# Mutating a minibinder against a DUF4440 domain-containing protein

The target was a DUF4440 domain-containing protein from Nitrosomonas.

Target sequence: MELQGIAEHIKQRELELLQTNWRANPALINDWLSADFEEIGNDGKISQRVDVVNWLLNKDNAIRWSLTDFRIKALTDGLIVAVYFAKKCNDPSSTSKGSIRTSIWQHQGNHWKMVFHQATKRLET

Starting minibinder: MKRLTVQARIIRNGNGQAYVSAFFTLEEDGEKRYLYFEEPLPDNSKEEAAELVREKAREILAQ

This is the structural model for those sequences.
Amino acid sequence: MELQGIAEHIKQRELELLQTNWRANPALINDWLSADFEEIGNDGKISQRVDVVNWLLNKDNAIRWSLTDFRIKALTDGLIVAVYFAKKCNDPSSTSKGSIRTSIWQHQGNHWKMVFHQATKRLET
Amino acid sequence: MKRLTVQARIIRNGNGQAYVSAFFTLEEDGEKRYLYFEEPLPDNSKEEAAELVREKAREILAQ
């Protein structure tokens, strides 16, 4: 599979994490998040997989996201790093410039699953 | 009246460690709450996984 095709696939999986109503079929989250998944938030705290799954189940599903400058680095067959800018599109109260995101995806069985995510708030310049 | 449903599976991380993964939906008075539970399974036992899920279900229903 060519690198551009993988990047487009991973970008779509990132958007699906952010925008899907997981309450319709919660167990599908396990096809997106690895069992050893962890995340570092903008506040520098490590969130456990349980916390992220609960967030996914309870998020505002009307929020739309723009992912730009989306690029990947293929470290090995089946392991990639994604780097991109993320911003909420339809939050009228938002003054945020968005965040720079790094995620690591690993091919596990029949799915690319996220094993790591970190968000860094963009500076207001 | 409370109604509780669950979807539970054994999942594995990249090191092969098994976990029980359980998604609960609690319906009470027309309102739904969505709850998630996971726990390591050192021996990868289906029997232990089922027991952990049942224990968590009892805890949720007692609240």
């Amino acid at each position: 599979m060519e690198l551009q095709g993988i990047a487009e696939h991973i970008k779509q999986r990132e958007l699906e994490l952010l925008q899907t109503n997981w309450r319709a079929n919660p167990a599908l989250i396990n096809d997106w998040l690895s069992a050893d998944f962890e995340e570092i938030g903008n506040d520098g705290k490590i969130s456990q997989r349980v916390d992220v799954v609960n967030w996914l189940l309870n998020k505002d599903n009307a929020i739309r996201w723009s992912l730009t400058d989306f690029r990947i680095k293929a470290l090995t067959d089946g392991l990639i790093v994604a780097v991109y800018f993320a911003k909420k599109c339809n939050d009228p109260s938002s003054t945020s410039k968005g965040s720079i995101r790094t995620s690591i995806w690993q091919h596990q069985g029949n799915h690319w699953k996220m094993v790591f995510h970190q968000a860094t708030k963009r500076l207001e310049t | 009246m409370k109604r509780l449903t669950v979807q539970a599976r054994i999942i594995r991380n990249g090191n092969g460690q098994a976990y029980v993964s359980a998604f609960f939906t609690l319906e009470e008075d027309g309102e739904k709450r969505y709850l998630y539970f996971e726990e390591p399974l050192p021996d990868n036992s289906k029997e232990e996984a089922a027991e952990l899920v049942r224990e968590k279900a009892r805890e949720i229903l007692a609240q």

All structures and binding outcomes described here were predicted by computer rather than measured.

1. Swapping in R9->Y, on the binder's first strand, made for a stronger predicted binder. The arginine had only grazed target A27, whereas the tyrosine packed against it, and a flat ring may have suited that small, nonpolar helix residue better than a flexible, charged chain. The gain came even though binder Q7 lost contact with target A27, and binder F23 with target I29 and V53. This variant became the incumbent, the best design so far and the base for the next mutation.

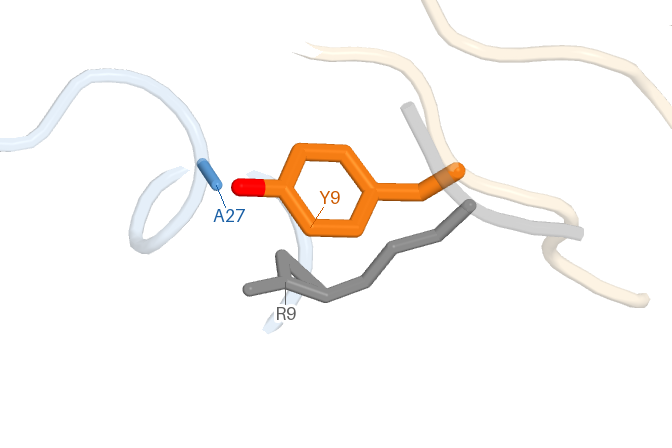
Binder R9->Y beside target A27, with the old side chain in gray, the new one in orange and the target in blue. The close-ups each come from a single predicted structure, whose polar contacts are dashed; only those that persist from model to model count as bonds in the text.

2. The Y34->H variant was predicted to bind less avidly than the incumbent. On the binder's third strand, Y34 had rested against target R23 and made a backbone hydrogen bond to target N58. Histidine kept the R23 contact and added one with target L57, but the hydrogen bond disappeared. That loss, or the smaller and more polar ring, may have outweighed the new contact. Y34 stayed.

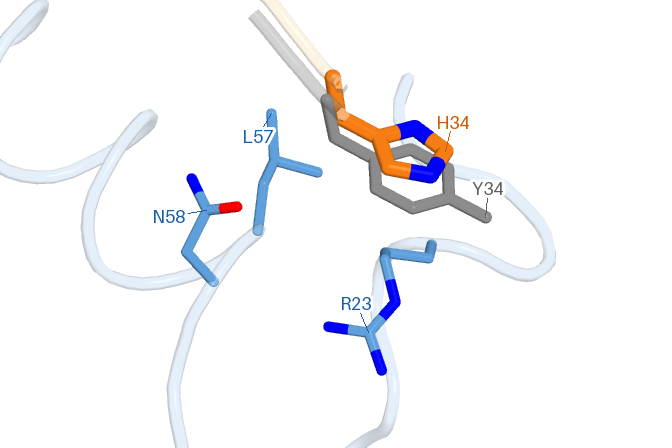
Binder Y34->H with target R23, L57 and N58.

3. Predicted binding after Y34->T was sharply reduced. Threonine touched target L57 but kept neither the packing against target R23 nor the hydrogen bond to target N58. An aromatic ring offers a broad surface for an arginine to lie along, and the short, branched threonine probably could not supply one. The mutation was dropped.

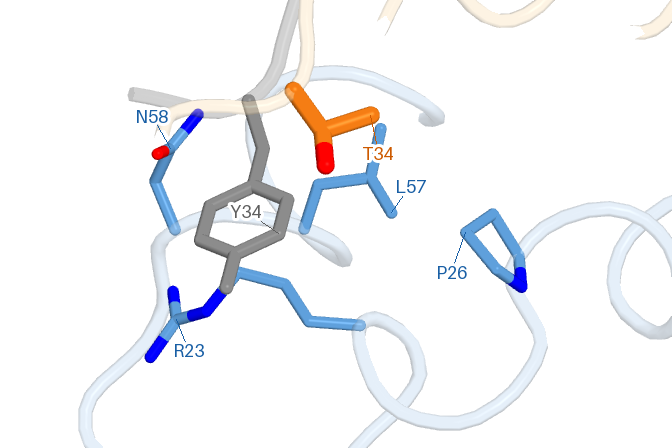
Binder Y34->T with target R23, P26, L57 and N58.

4. With I11->T, the binder's predicted affinity fell steeply. I11, on the first strand, had packed against target N30 and the loop residue A35. The variant could not be placed on the target with confidence, so its contacts were unknown. Threonine is branched like isoleucine but smaller and more polar, which suggested that nonpolar bulk mattered here. The incumbent kept I11.

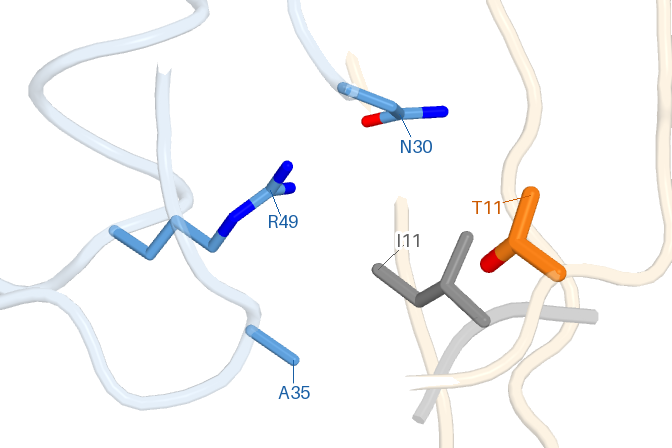
Binder I11->T with target N30, A35 and R49.

5. Swapping in F23->S left a far weaker predicted binder. From the second strand, F23 had pressed against P26 and A27 in a target helix, and with serine no reliable binding arrangement emerged. Proline and alanine present a nonpolar surface that a phenyl ring can shield from water, a job that a small hydroxyl side chain probably could not do. F23 was retained.

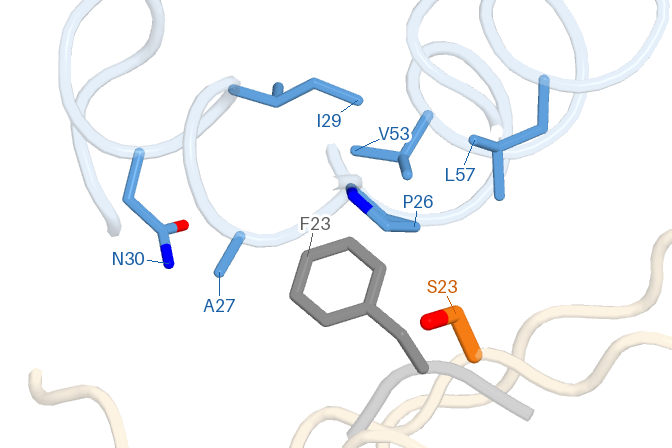
Binder F23->S with target P26, A27, I29, N30, V53 and L57.

6. The F23->R variant was expected to bind far less avidly than the incumbent. The ring's contacts with target P26 and A27 gave way to a complex too uncertain to interpret. Arginine is much larger than serine, so bulk alone did not seem to be enough, and burying its charge against a nonpolar patch would probably be costly. The variant was set aside.

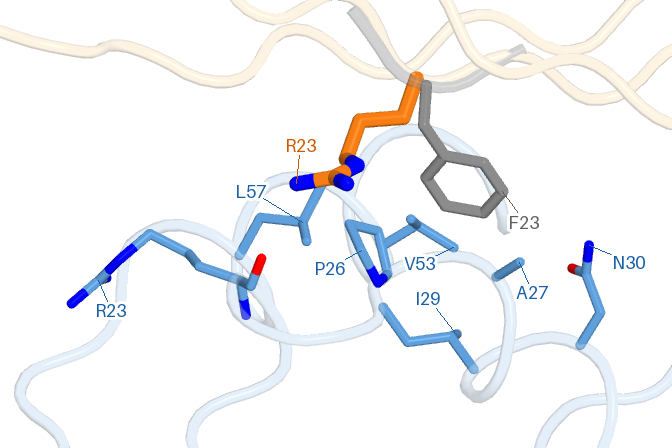
Binder F23->R, laid onto the earlier design's pose, with target R23, P26, A27, I29, N30, V53 and L57.

7. Binding after Y34->N was reduced in the prediction. Like histidine, asparagine contacted target R23 and L57 but lacked the tyrosine's backbone hydrogen bond to target N58. Both replacements that held on to R23 fared less badly than threonine, hinting that this contact was worth having. None matched tyrosine, which remained in the incumbent.

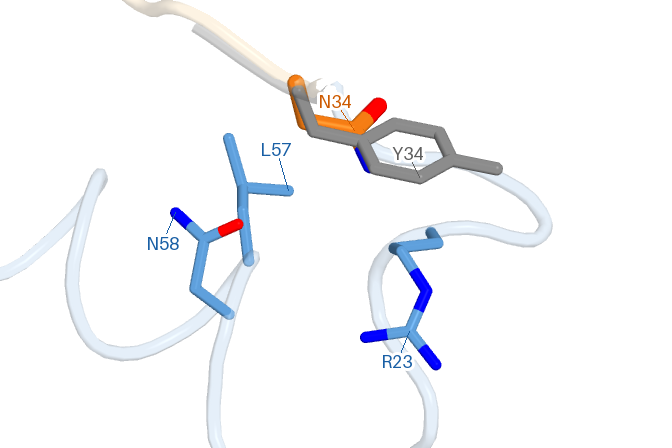
Binder Y34->N with target R23, L57 and N58.

8. With E38->K, the computed affinity fell. E38, on the binder's third strand, had formed a salt bridge with target R49 and packed against both R49 and its neighbor V50. The lysine variant sat on the target differently, with K38 only brushing target E16. Reversing the charge plausibly turned attraction to R49 into repulsion and disfavored the original arrangement. The mutation was not kept.

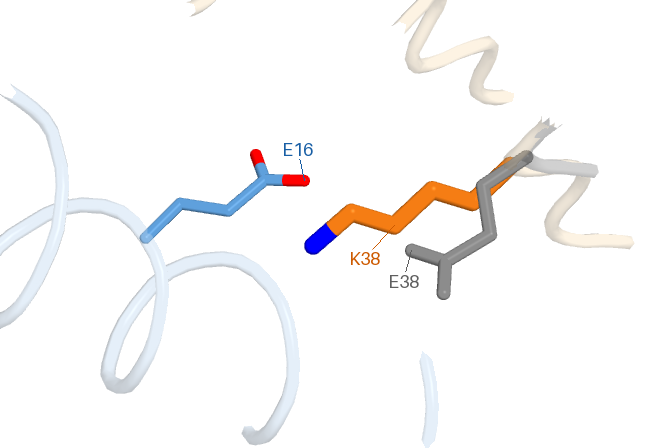
Binder E38->K with target E16, the old binder laid onto the new pose.

9. Swapping in I11->P greatly weakened predicted binding. Where isoleucine had lain against target N30 and A35, proline gave no trustworthy placement. Proline lacks the backbone NH used in strand pairing and restricts the chain's shape, so it may have distorted the first strand as well as removing a useful side chain. The incumbent was unchanged.

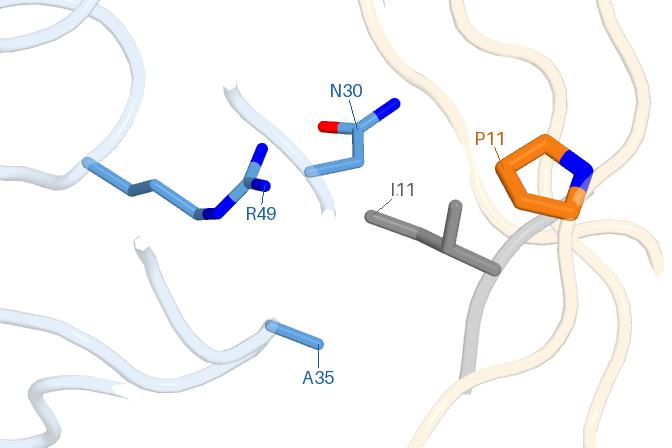
Binder I11->P with target N30, A35 and R49.

10. The Y9->E variant was predicted to bind more avidly than the incumbent. Glutamate traded the tyrosine's packing against target A27 for a hydrogen bond to target N30, whose amide is a natural partner for a carboxylate. Binder Q7 regained target A27, and binder F23 regained target I29 and V53, although binder Y36 lost a backbone hydrogen bond to target N54. The new bond and the restored packing may both have helped. E9 was carried forward.

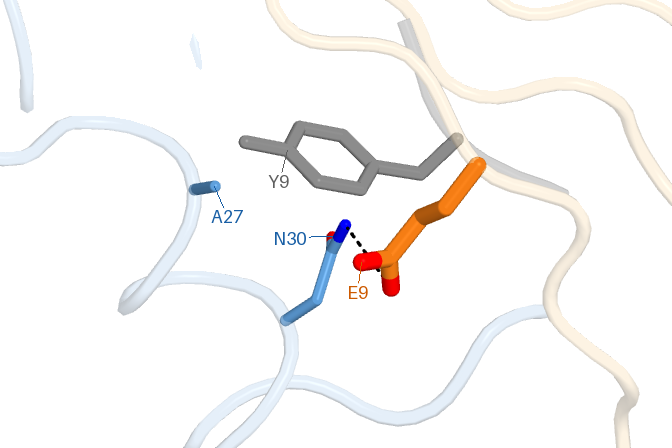
Binder Y9->E with target A27 and N30.

11. Modelled binding after F23->W was greatly reduced. In the new incumbent, binder F23 nestled among target P26, A27, I29, N30, V53 and L57, a largely hydrophobic patch. Tryptophan preserved the aromatic character, yet the variant found no dependable position on the target. Its larger double ring may have been the wrong shape for a space that phenylalanine filled well. F23 stayed.

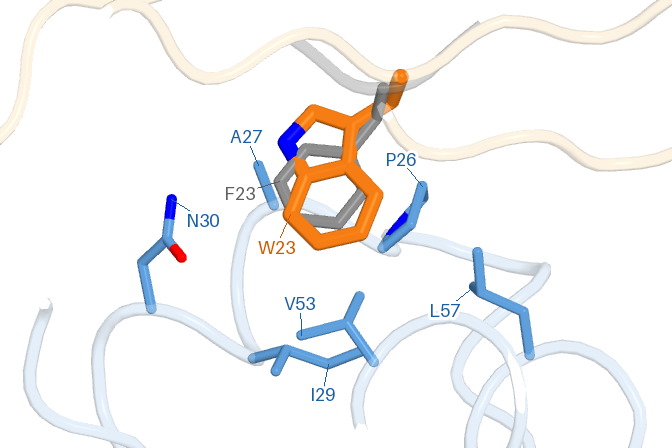
Binder F23->W with target P26, A27, I29, N30, V53 and L57.

12. With E38->W, the predicted affinity rose. Tryptophan gave up the salt bridge but still packed against target R49 and V50, and it added a hydrogen bond to the backbone of target A35. The indole's broad face and NH donor apparently suited this spot. Elsewhere, binder N13 gained a hydrogen bond to target D36, binder Y19 gained packing against D36, and binder Y36 recovered its backbone bond to target N54. Together these seemed to outweigh the loss of N13's contact with A35 and of binder S21's hydrogen bond to target N30. W38 joined E9 in the incumbent.

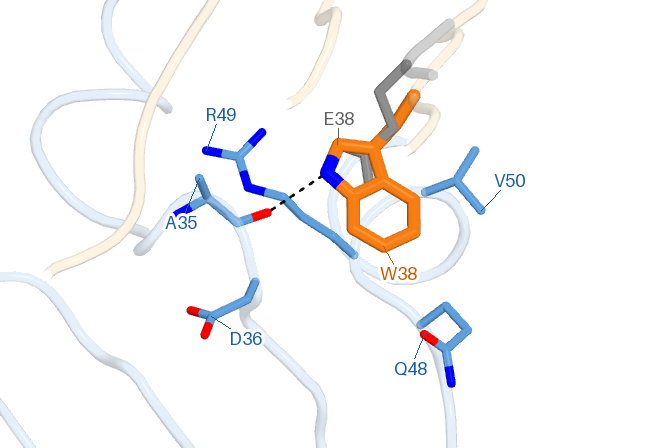
Binder E38->W with target A35, D36, Q48, R49 and V50.

13. Swapping in Y19->V left a weaker predicted binder. On the second strand, Y19 had covered both A35 and D36 of the target loop, while valine reached only A35. Binder W38 also lost contact with target V50, and the return of binder S21's hydrogen bond to target N30 did not compensate. The tyrosine's longer reach probably mattered, and it was retained.

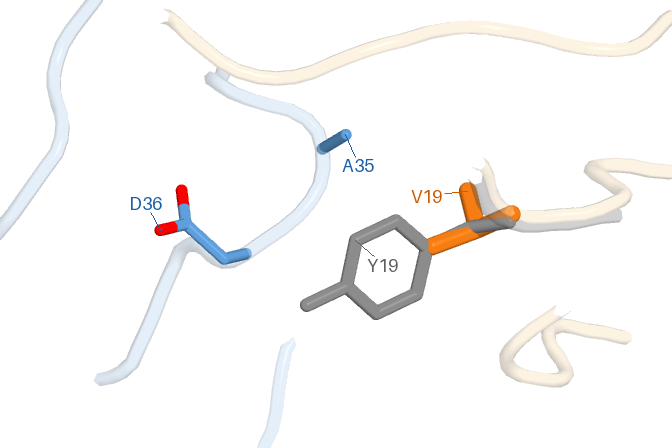
Binder Y19->V with target A35 and D36.

14. The I11->R variant was expected to bind far less avidly than the incumbent. Binder I11 had been resting on target A35, and with arginine the modelled complex became too uncertain to read. An alanine's methyl group offers nothing to a charged side chain, so the result fitted a need for compact, nonpolar packing. The variant was discarded.

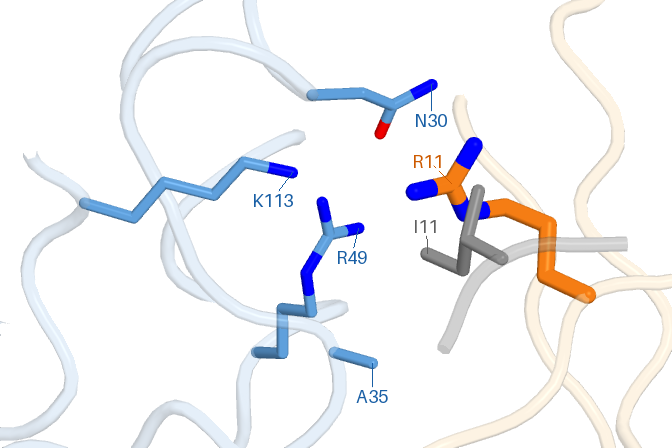
Binder I11->R with target N30, A35, R49 and K113.

15. Predicted binding after N13->T was sharply reduced. N13, on the binder's first strand, had both packed against and hydrogen-bonded to target D36. Threonine touched target A35 and D36 but made no such bond. Binder Y19 also lost its hold on both residues, and binder W38 exchanged its hydrogen bond to the A35 backbone for simple packing. The asparagine therefore seemed to support a wider network around this loop. N13 was kept.

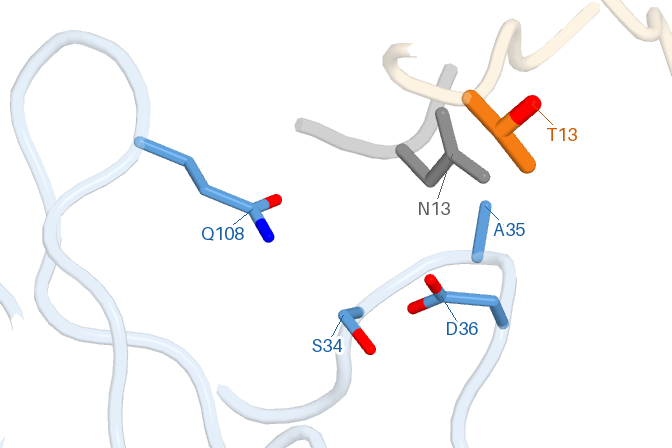
Binder N13->T with target S34, A35, D36 and Q108.

16. With F23->L, the computed affinity fell a long way. Phenylalanine had contacted target P26, A27, I29, V53 and L57, but the leucine variant had no convincing fit to the target. Leucine is hydrophobic too, so this patch appeared to depend on the size and flat shape of the phenyl ring as well as its greasiness. The incumbent stood.

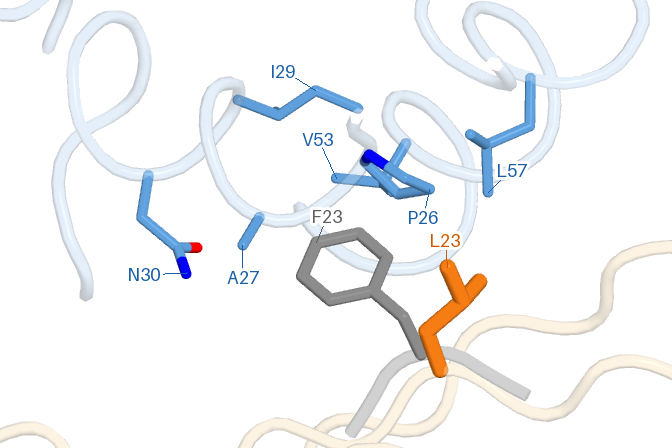
Binder F23->L with target P26, A27, I29, N30, V53 and L57.

17. Swapping in I11->K produced a far weaker predicted binder. As with the other replacements of this isoleucine, the binder could not be reliably positioned, leaving no new contacts to compare with the old packing against target A35. Lysine's hydrocarbon stem was apparently no substitute, perhaps because it is flexible and ends in a charge. I11 remained.

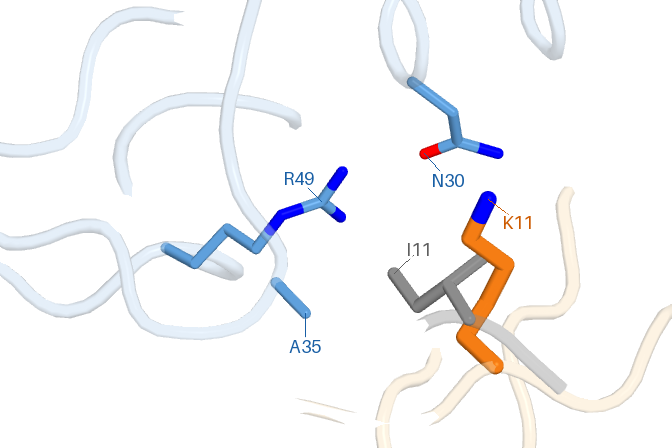
Binder I11->K with target N30, A35 and R49.

18. The Q7->E variant was predicted to bind about as well as the incumbent. At this first-strand position, glutamine and glutamate both packed against target A27. The two are nearly the same shape, so the contact seemed indifferent to whether the tip was neutral or negative. With no clear gain, the incumbent kept Q7.

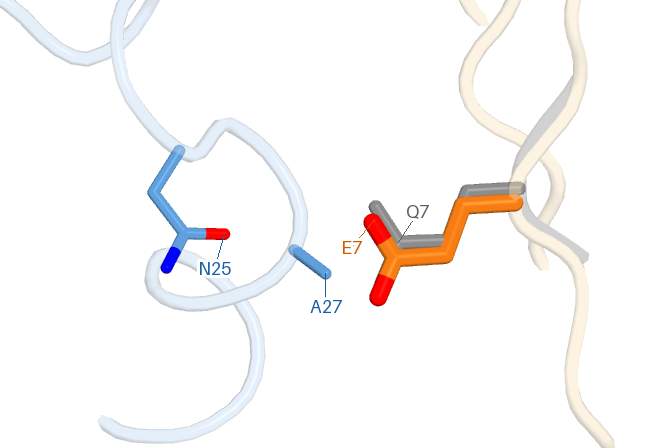
Binder Q7->E with target N25 and A27.

The best design overall was variant 12, which carried R9->E/E38->W relative to the start, position 9 having passed through tyrosine on the way. It was predicted to bind far better than the starting minibinder, and its interface was modelled with confidence.

Final minibinder: MKRLTVQAEIIRNGNGQAYVSAFFTLEEDGEKRYLYFWEPLPDNSKEEAAELVREKAREILAQ

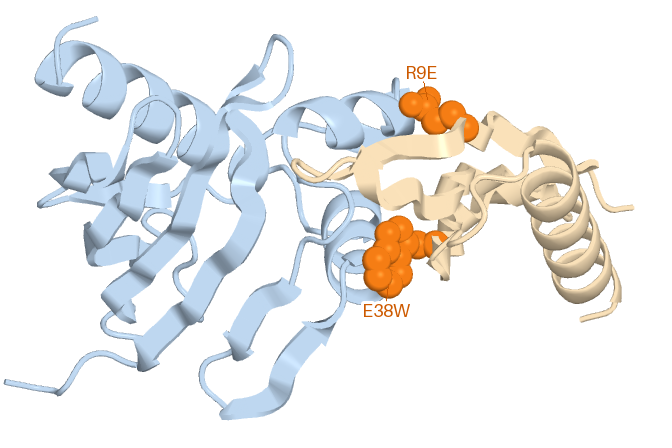
The final complex, with the target in pale blue, the binder in pale orange and the side chains of R9->E/E38->W as orange spheres.

The predictions favored a binder that covered both the target's helical surface and its loop at A35 and D36. Two nonpolar binder residues tolerated none of the substitutions tried. F23 sat against target P26, A27, I29, V53 and L57, where even leucine and tryptophan fared very poorly. I11 sat against target A35, where polar, positively charged and proline replacements were all choices to avoid.

Around the target loop, the favored binder residues were an asparagine at 13 to hydrogen-bond with D36, a tyrosine at 19 to span A35 and D36, and a tryptophan at 38 to bond with the A35 backbone while packing against target R49 and V50. Threonine at 13, valine at 19 and lysine at 38 all lowered predicted binding.

Along the target's helices, the predictions preferred tyrosine over smaller polar residues at binder position 34, beside target R23 and L57. Binder Y36 contacted target R49, V50, V53 and N54 but was never mutated, so its importance went untested. Glutamate was the best residue tried at binder position 9, although its hydrogen bond to target N30 was not among the final contacts and its benefit may have been partly indirect. Binder position 7 was about equally well served by glutamine or glutamate.